# Swapping side chains on a minibinder against a YlbF family regulator

The target was a YlbF family regulator from Eubacteriales, possibly a single domain of the full protein. Its binding site lay across helices and adjoining loops, mixing hydrophobic patches with charged and polar side chains.

Target sequence: MSYIDKARELGEALKQTPEVQAILAAEAAIKADPEANEAFIQYQEKESQIVTTQMISKVIPEKDALALIDLKVRLMNKHSLIRTYFQAQQSFERVMAMVNLTITTTIHGMPSADQLPLPDEIKNMAQKVLESIGGGKQSKTLEIPKDMKLPPGLKLPPGLKIPGLSE

The starting binder had 72 residues arranged in three helices.

Starting sequence: SSPIQEQRARLKIRVLEAEVQAKEREDPEAEALHRKQFDFLSELAKNIDENDPQAIAEAALEMLLIQNIINQ

Predicted structure:
Amino acid sequence: MSYIDKARELGEALKQTPEVQAILAAEAAIKADPEANEAFIQYQEKESQIVTTQMISKVIPEKDALALIDLKVRLMNKHSLIRTYFQAQQSFERVMAMVNLTITTTIHGMPSADQLPLPDEIKNMAQKVLESIGGGKQSKTLEIPKDMKLPPGLKLPPGLKIPGLSE
Amino acid sequence: SSPIQEQRARLKIRVLEAEVQAKEREDPEAEALHRKQFDFLSELAKNIDENDPQAIAEAALEMLLIQNIINQ
Repeated sequence: MSYIDKARELGEALKQTPEVQAILAAEAAIKADPEANEAFIQYQEKESQIVTTQMISKVIPEKDALALIDLKVRLMNKHSLIRTYFQAQQSFERVMAMVNLTITTTIHGMPSADQLPLPDEIKNMAQKVLESIGGGKQSKTLEIPKDMKLPPGLKLPPGLKIPGLSE
Repeated sequence: SSPIQEQRARLKIRVLEAEVQAKEREDPEAEALHRKQFDFLSELAKNIDENDPQAIAEAALEMLLIQNIINQ
């Protein structure tokens, strides 16, 4: 079986997820509303330009990115269909991050969570993620932990240094 | 110009948005940490040794963790 066939199987599995179904439904609803669609296309063009610029220069055009964030807030306030899209986008991006992690670790090997400069609570989350993609349960679809949330009492996102976690 | 670089570029925008939201709700601890996540993603662009499989896999894991946290 070719890697093209495996990629098609992955695409079919993703179509069955509520995250993909939600973002596809939100896109279809926007396309059916001419006013929302026009605004949404303008947003997408600006986002794509910023992503492309950053990939080429490796430096984010921060003023343009801040203007994009302001535009996003205005569009979400003005168009409920666009607000629904951005809410669905959050969950979809998490799914794709898991897919990318699985592909990357398959090609390059599993990282050791113990070697990451992370708090113990975040290392436990990382270890569970690695176990879910490399464990003894093999399937055609990725296992995405349903309970992957910030542990109780940990309000701050992870980073290279964690000043708030010791409290 | 790889998929991991595109993921990093998009995630930096999402982290910057989270920083703005933390500032608007007057949460300086979250604001400072989102700035650190932003800086971390900037350093990844400079420091990924594409010949180091362990570094690539670690970057992918760290990006997934950041994505999950800012989605909370």

Each candidate carried one or more swaps and was compared with the incumbent, the best design up to that point. All structures and outcomes here were predicted by computer, and none was verified in the laboratory.

## Candidate 1: E58K, L64Q, L65A

On binder helix 3, Glu58 rested against target Leu116, Leu64 against target Ala97, Met98 and Val129, and Leu65 against target Ala126. With all three swapped, predicted affinity stayed about level, and the starting design remained the incumbent.

The binder shifted, but each position kept its partners, while Gln64 added target Leu101 and Ala65 added target Met125. Repositioning may have compensated for the lost hydrophobic bulk.

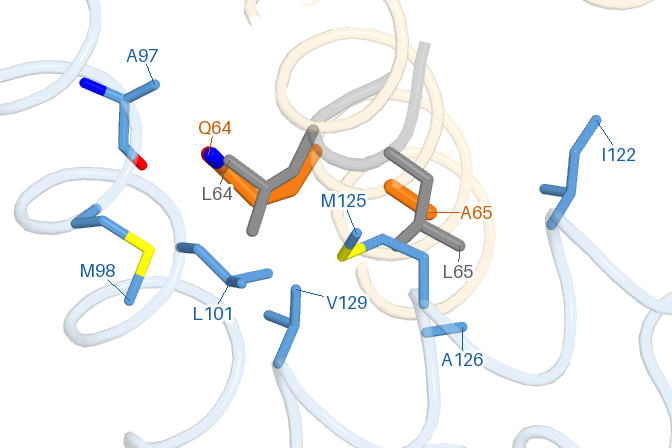
L64Q and L65A near target Ala97, Met98 and Ala126, with old side chains gray, new ones orange and target residues blue. The close-ups each come from a single predicted structure, whose polar contacts are dashed; the discussion ignores those that don't recur across predictions.

## Candidate 2: F40Y, A45Q, E58W

Phe40 and Ala45 on binder helix 2 only grazed target Leu160 and Lys58, respectively, while Glu58 lay against target Leu116. The swaps made little difference to predicted affinity and were dropped.

Tyr40 brushed target Lys161, Gln45 settled against target Lys58, and Trp58 spanned target Leu116 and Leu118. Losses elsewhere, including a backbone hydrogen bond between binder Ala9 and target Gln54, may have offset the extra packing.

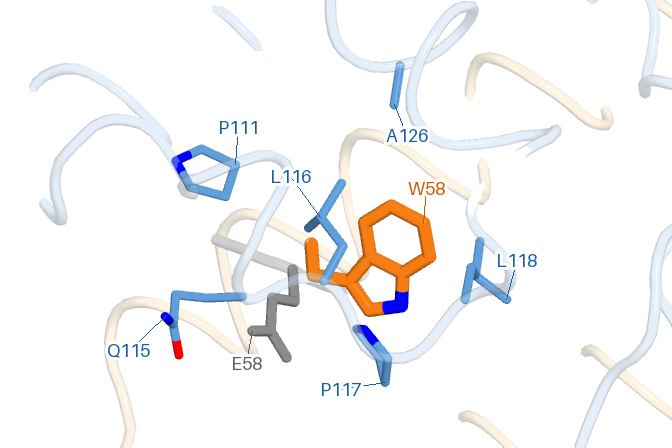
E58W with target Leu116, Pro117 and Leu118.

## Candidate 3: Q54F, I56H, I69L

Along binder helix 3, Gln54 touched target Pro111, Ile56 touched target His108, and Ile69 touched target Leu150. Predicted affinity held steady, so the incumbent stayed.

Phe54 spread over target Gly109, Met110 and Pro111, and His56 remained against target His108, but Leu69 had no lasting partner. A gain at one end of the helix possibly cancelled a loss at the other.

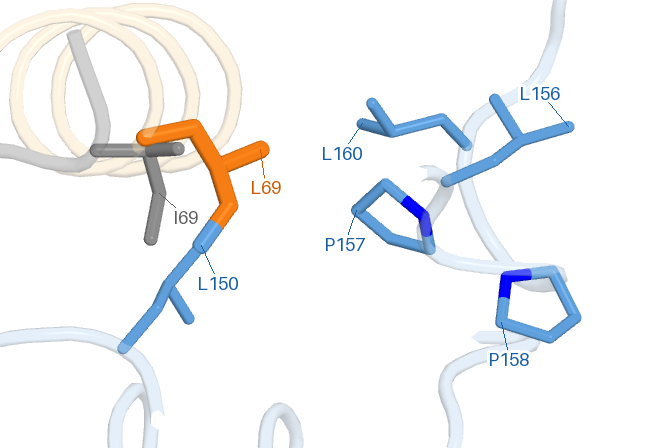
I69L with target Leu150 and Leu156.

## Candidate 4: L33Y

Leu33 on binder helix 2 leaned on Leu156, toward the target's C terminus. Tyrosine left predicted affinity essentially unchanged and was not kept.

Its ring met target Leu154 and Pro157 instead, apparently trading one nonpolar contact surface for a comparable one.

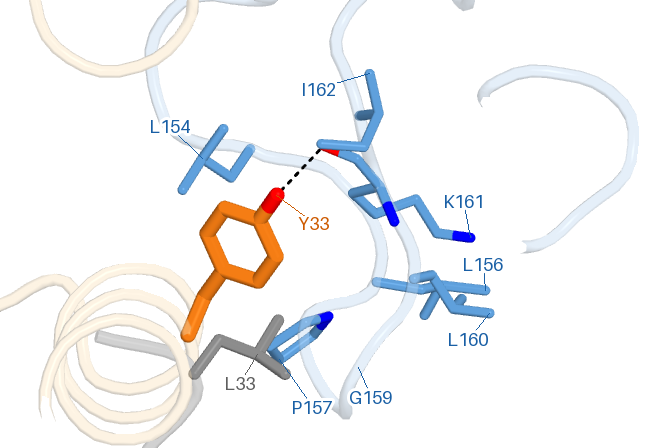
L33Y with target Leu154, Leu156 and Pro157.

## Candidate 5: K36Q, Q37W, P53H

Lys36 and Gln37 on binder helix 2 had no consistent partners, and Pro53 on helix 3 sat against target His108. No clear change in predicted affinity followed, and the incumbent stood.

Gln36 skimmed target Leu156 and Leu160, Trp37 lay on target Leu118 and Leu156, and His53 hydrogen-bonded to target His108. Binder Ala60 and Asn68 lost packing, however, which may explain why the additions brought no net benefit.

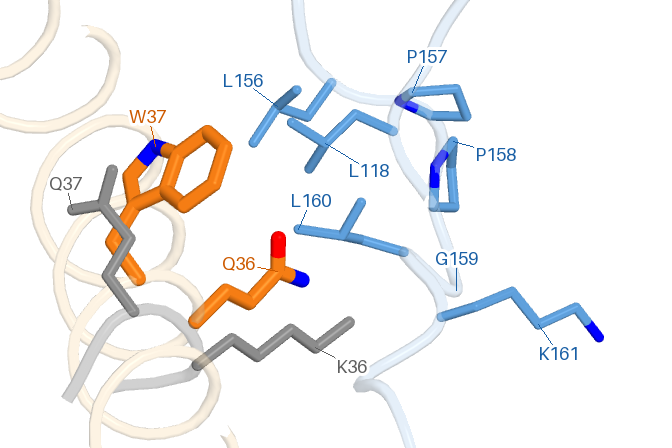
Q37W and K36Q with target Leu118, Leu156 and Leu160.

## Candidate 6: R14G, L33Y, A60F

Arg14 on binder helix 1 formed salt bridges with target Glu47 and Glu93 and a hydrogen bond with Gln89, while lying near the target's positive Lys72. Binder Leu33 touched target Leu156, and Ala60 on helix 3 touched target Leu101 and Thr104. Predicted affinity was about the same, and the swaps were set aside.

Gly14 gave up the polar network, Tyr33 met target Pro151 and Leu154, and Phe60 added target Asn100. Relief of charge repulsion or the added packing might have balanced the loss, but these effects could not be separated.

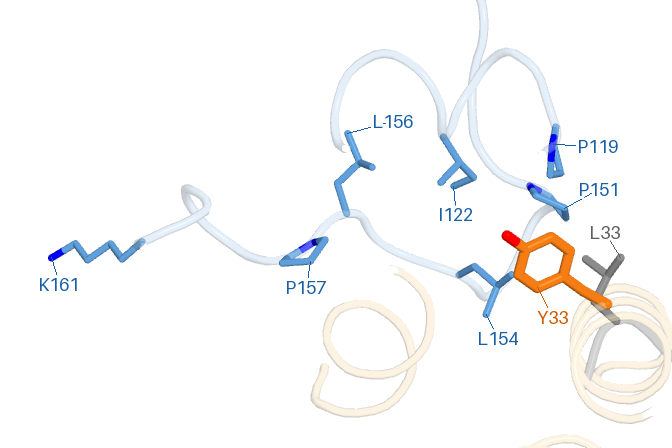
L33Y with target Pro151, Leu154 and Leu156.

## Candidate 7: A9L, I66F, Q72F

Ala9 on binder helix 1 met target Gln54 through packing and a backbone hydrogen bond. Ile66 on helix 3 had no regular partner, and the binder's terminal Gln72 touched target Lys149. Predicted affinity decreased, leaving the incumbent in place.

Leu9 added target Ile60, Phe66 reached target Ile122, and Phe72 only grazed target Arg94. The binder moved, separating its Ile13 from target Ile50 and its Arg14 from target Glu47. Accommodating the combined bulk plausibly disturbed helix 1.

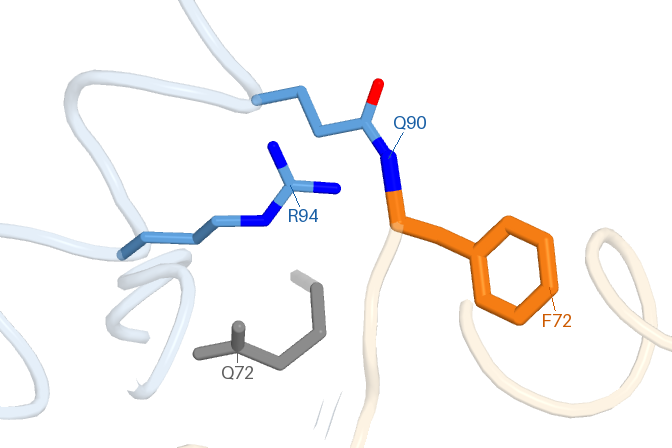
Q72F near target Gln90 and Arg94, with the old binder laid onto the new pose.

## Candidate 8: I66M

Here binder Ile66, which made no sustained contact with the target, was swapped alone. Methionine decreased predicted affinity and was discarded.

Met66 found no partner either, although the pose shifted. Direct contacts did not explain this result.

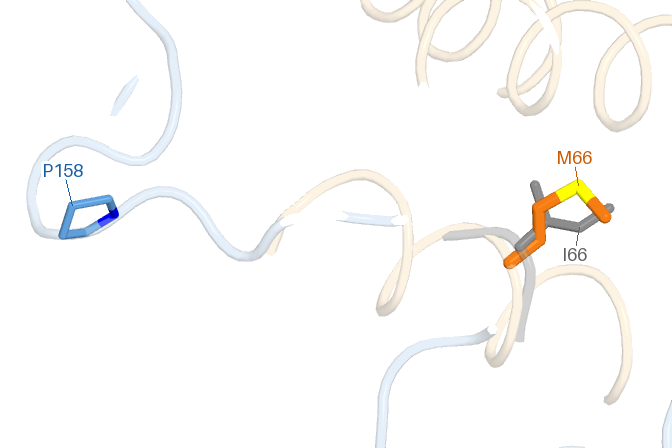
I66M with target Pro158.

## Candidate 9: N71L

Near the end of binder helix 3, Asn71 lay against target Gln90 and hydrogen-bonded to its backbone. With leucine there, predicted affinity increased, and this candidate became the incumbent.

Leu71 nestled against target Glu93 and Arg94 and made a backbone hydrogen bond with the latter. Both residues carry their charges on nonpolar stems, which probably suited leucine.

The binder also settled differently. Its Pro53 and Ile56 left target His108, and its Arg14 lost target Gln89. On helix 2, Leu33 now touched target Met125, and Lys36 paired with target Glu121. Some of the benefit may therefore have arisen far from the swap.

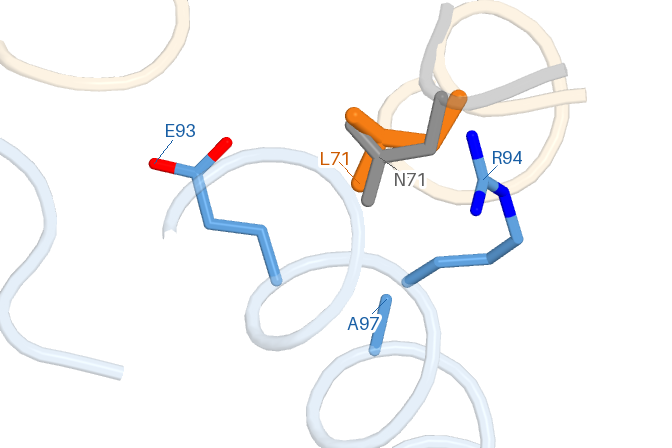
N71L near target Glu93, Arg94 and Ala97, with the old binder superimposed on the new pose.

## Candidate 10: A57I

In the new incumbent, Ala57 on binder helix 3 touched target His108. The swap decreased predicted affinity, so the incumbent was retained.

Ile57 met target Thr105 and Pro111 in a shifted pose, and helix 2 lost its hold on target Met125 and Glu121. That rearrangement seemed a likelier cause than any intrinsic mismatch with isoleucine.

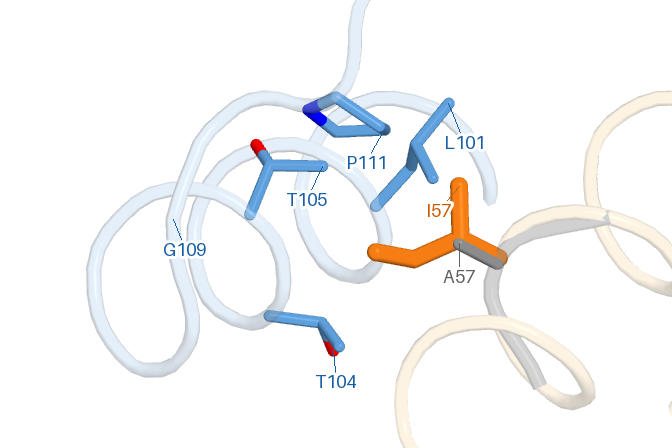
A57I near target Thr105 and Pro111, with the old binder laid onto the new pose.

## Candidate 11: E58V

Binder Glu58 now rested on Pro117 in a target loop. Predicted affinity decreased with valine, and glutamate stayed.

Val58 touched target Leu116, and binder Pro53 and Ile56 returned to target His108, as in the starting design. Helix 2 again parted from target Met125 and Glu121, suggesting that the swap undid part of the arrangement gained with N71L.

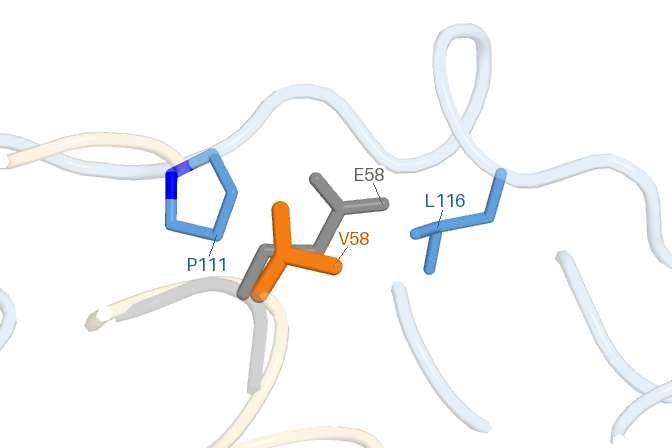
E58V near target Pro111 and Leu116, with the old binder superimposed on the new pose.

## Candidate 12: I56L

Ile56 on binder helix 3 had no stable target partner in this incumbent. Swapping it for its isomer scarcely altered predicted affinity, and the incumbent remained.

Leu56 stayed out of contact too. A conservative change at an unengaged position presumably offered the target nothing new.

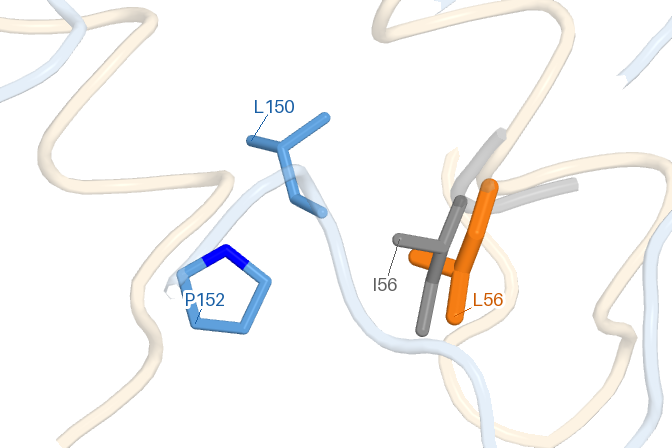
I56L with target Leu150 and Pro152.

## Candidate 13: L33K

Leu33 on binder helix 2 made a hydrophobic contact with target Met125. Lysine brought a decrease in predicted affinity and was rejected.

Lys33 found no lasting partner, the pose changed, and the salt bridge from binder Lys36 to target Glu121 disappeared. Burying a charge against methionine is costly, which could explain why this stretch let go.

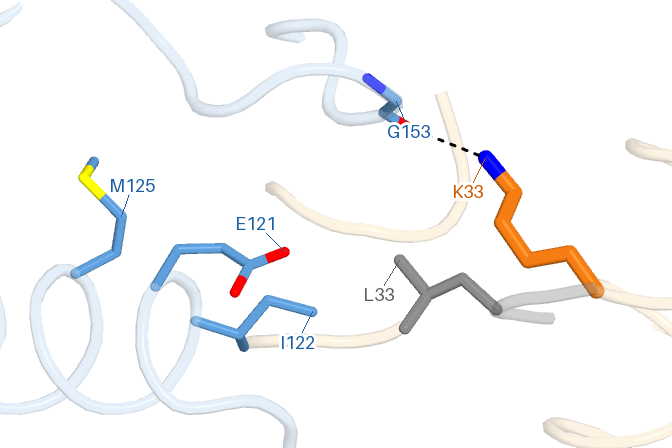
L33K with target Glu121, Ile122 and Met125.

## Candidate 14: L71Y

Binder Leu71 lay against target Glu93 and Arg94, with a backbone hydrogen bond to Arg94. Tyrosine gave similar predicted affinity, so leucine was kept.

Tyr71 preserved those interactions, reached target Gln90 and hydrogen-bonded to target Glu93. The packing common to both side chains seemed to matter more than the extra hydrogen bond, which would compete with water.

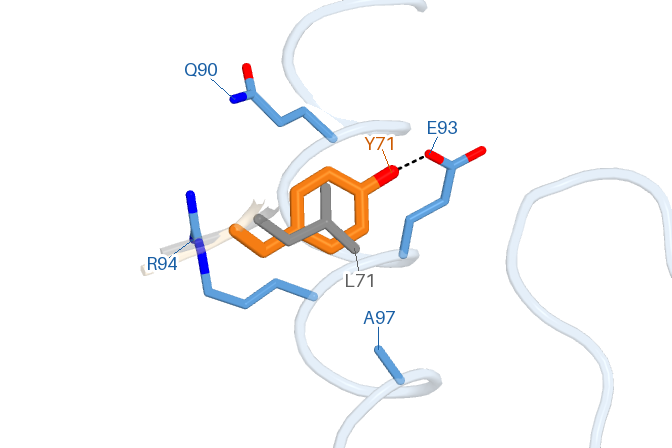
L71Y with target Gln90, Glu93 and Arg94.

## Candidate 15: L64S

Leu64 on binder helix 3 now covered target Asn100, Leu101 and Thr104. Predicted affinity hardly moved, and the swap was not carried forward.

Ser64 made only glancing contacts, while binder Asn68 picked up target Leu101, perhaps compensating. As with L64Q earlier, a well-packed leucine appeared replaceable.

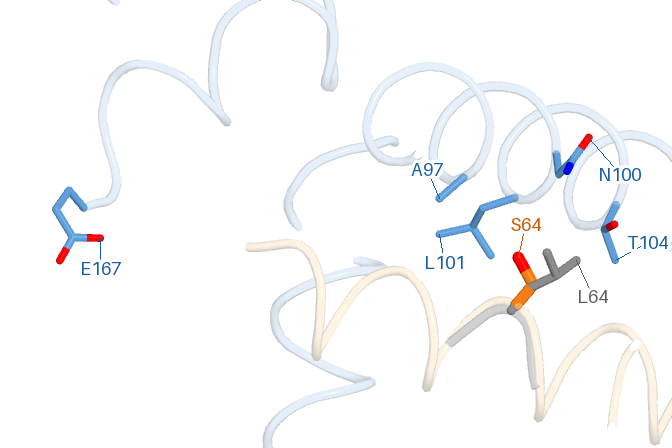
L64S with target Asn100, Leu101 and Thr104.

## Candidate 16: R8N, A57I, A60Q

Arg8 on binder helix 1 hydrogen-bonded to target Gln54. On helix 3, Ala57 touched target His108, and Ala60 had no persistent partner. Together the swaps increased predicted affinity, and all three passed into a new incumbent.

Asn8 kept the hydrogen bond, Ile57 stayed on target His108, and Gln60 remained unengaged. Elsewhere, binder Gln5 gained hydrogen bonds to target Gln54 and packing against target Met55, while binder Ala9 lost its backbone hydrogen bond.

A better seating of helix 1 may have contributed, but no single swap could be credited. A57I alone had decreased predicted affinity, so its companions apparently changed or outweighed its effect.

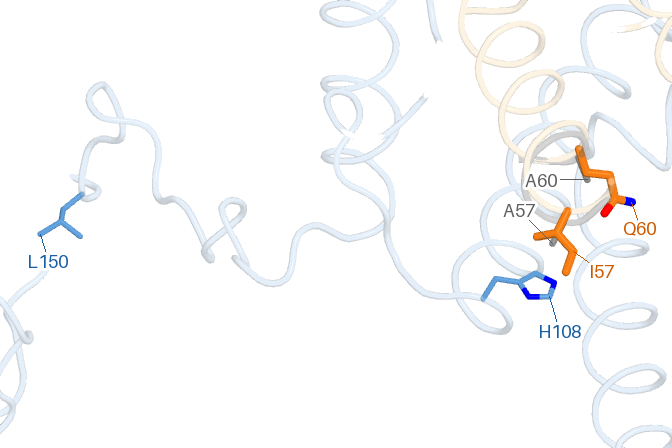
A57I and A60Q with target His108 and Leu150.

## Candidate 17: K46Y

Lys46 on binder helix 2 lightly brushed Lys58 and Val59 in a target loop. Predicted affinity remained much the same, and the incumbent was kept.

Tyr46 rested more fully on target Val59, but this contact was probably too peripheral to matter.

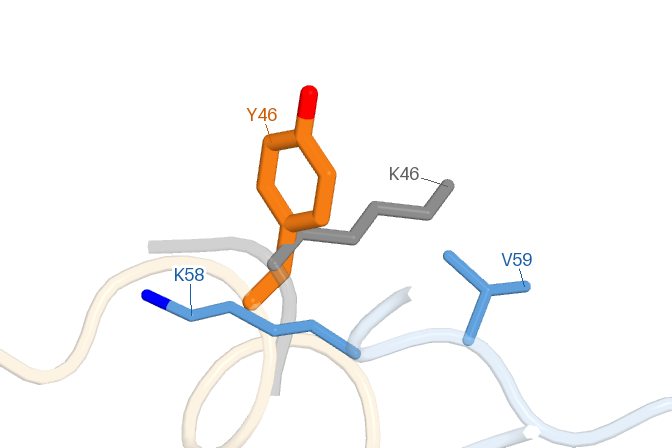
K46Y with target Lys58 and Val59.

## The design with R8N, A57I, A60Q and N71L

Candidate 16 was the best overall, with a large increase in predicted affinity over the starting design and a confidently modelled interface.

Final sequence: SSPIQEQNARLKIRVLEAEVQAKEREDPEAEALHRKQFDFLSELAKNIDENDPQAIIEAQLEMLLIQNIILQ

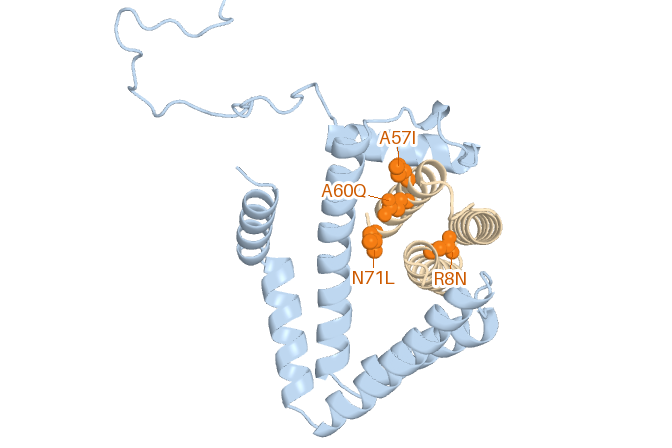
The whole final complex, with the target pale blue, the binder pale orange and side chains that differ from the start as orange spheres.

## What this target wanted from a binder

On helix 1, the predictions favored a mixed face. Polar Gln5, Asn8 and Lys12 hydrogen-bonded to target Gln54, while hydrophobic Ile13 and Leu16 covered the patch around target Leu66, Leu68 and Ile69. Binder Arg10, Arg14 and Glu17 complemented target Glu47, Glu93 and Lys72, respectively. Most of these positions were never varied, and losing Arg14 was tolerated alongside other swaps.

On helix 2, they favored a nonpolar residue at 33 against target Met125 and a positive one at 36 beside target Glu121. Every decrease in predicted affinity after N71L coincided with losing those contacts.

On helix 3, they favored leucine or tyrosine at 71 against target Glu93 and Arg94. Binder Leu65 and Ile69 supplied hydrophobic packing around target Ala126, whereas position 64 accepted polar side chains.

The predictions argued against lysine at binder position 33, valine at 58, methionine at 66, and isoleucine at 57 on its own. Extra aromatic bulk brought no clear gain, and preserving the pose that engaged target Glu121 and Met125 appeared more valuable than adding local contacts.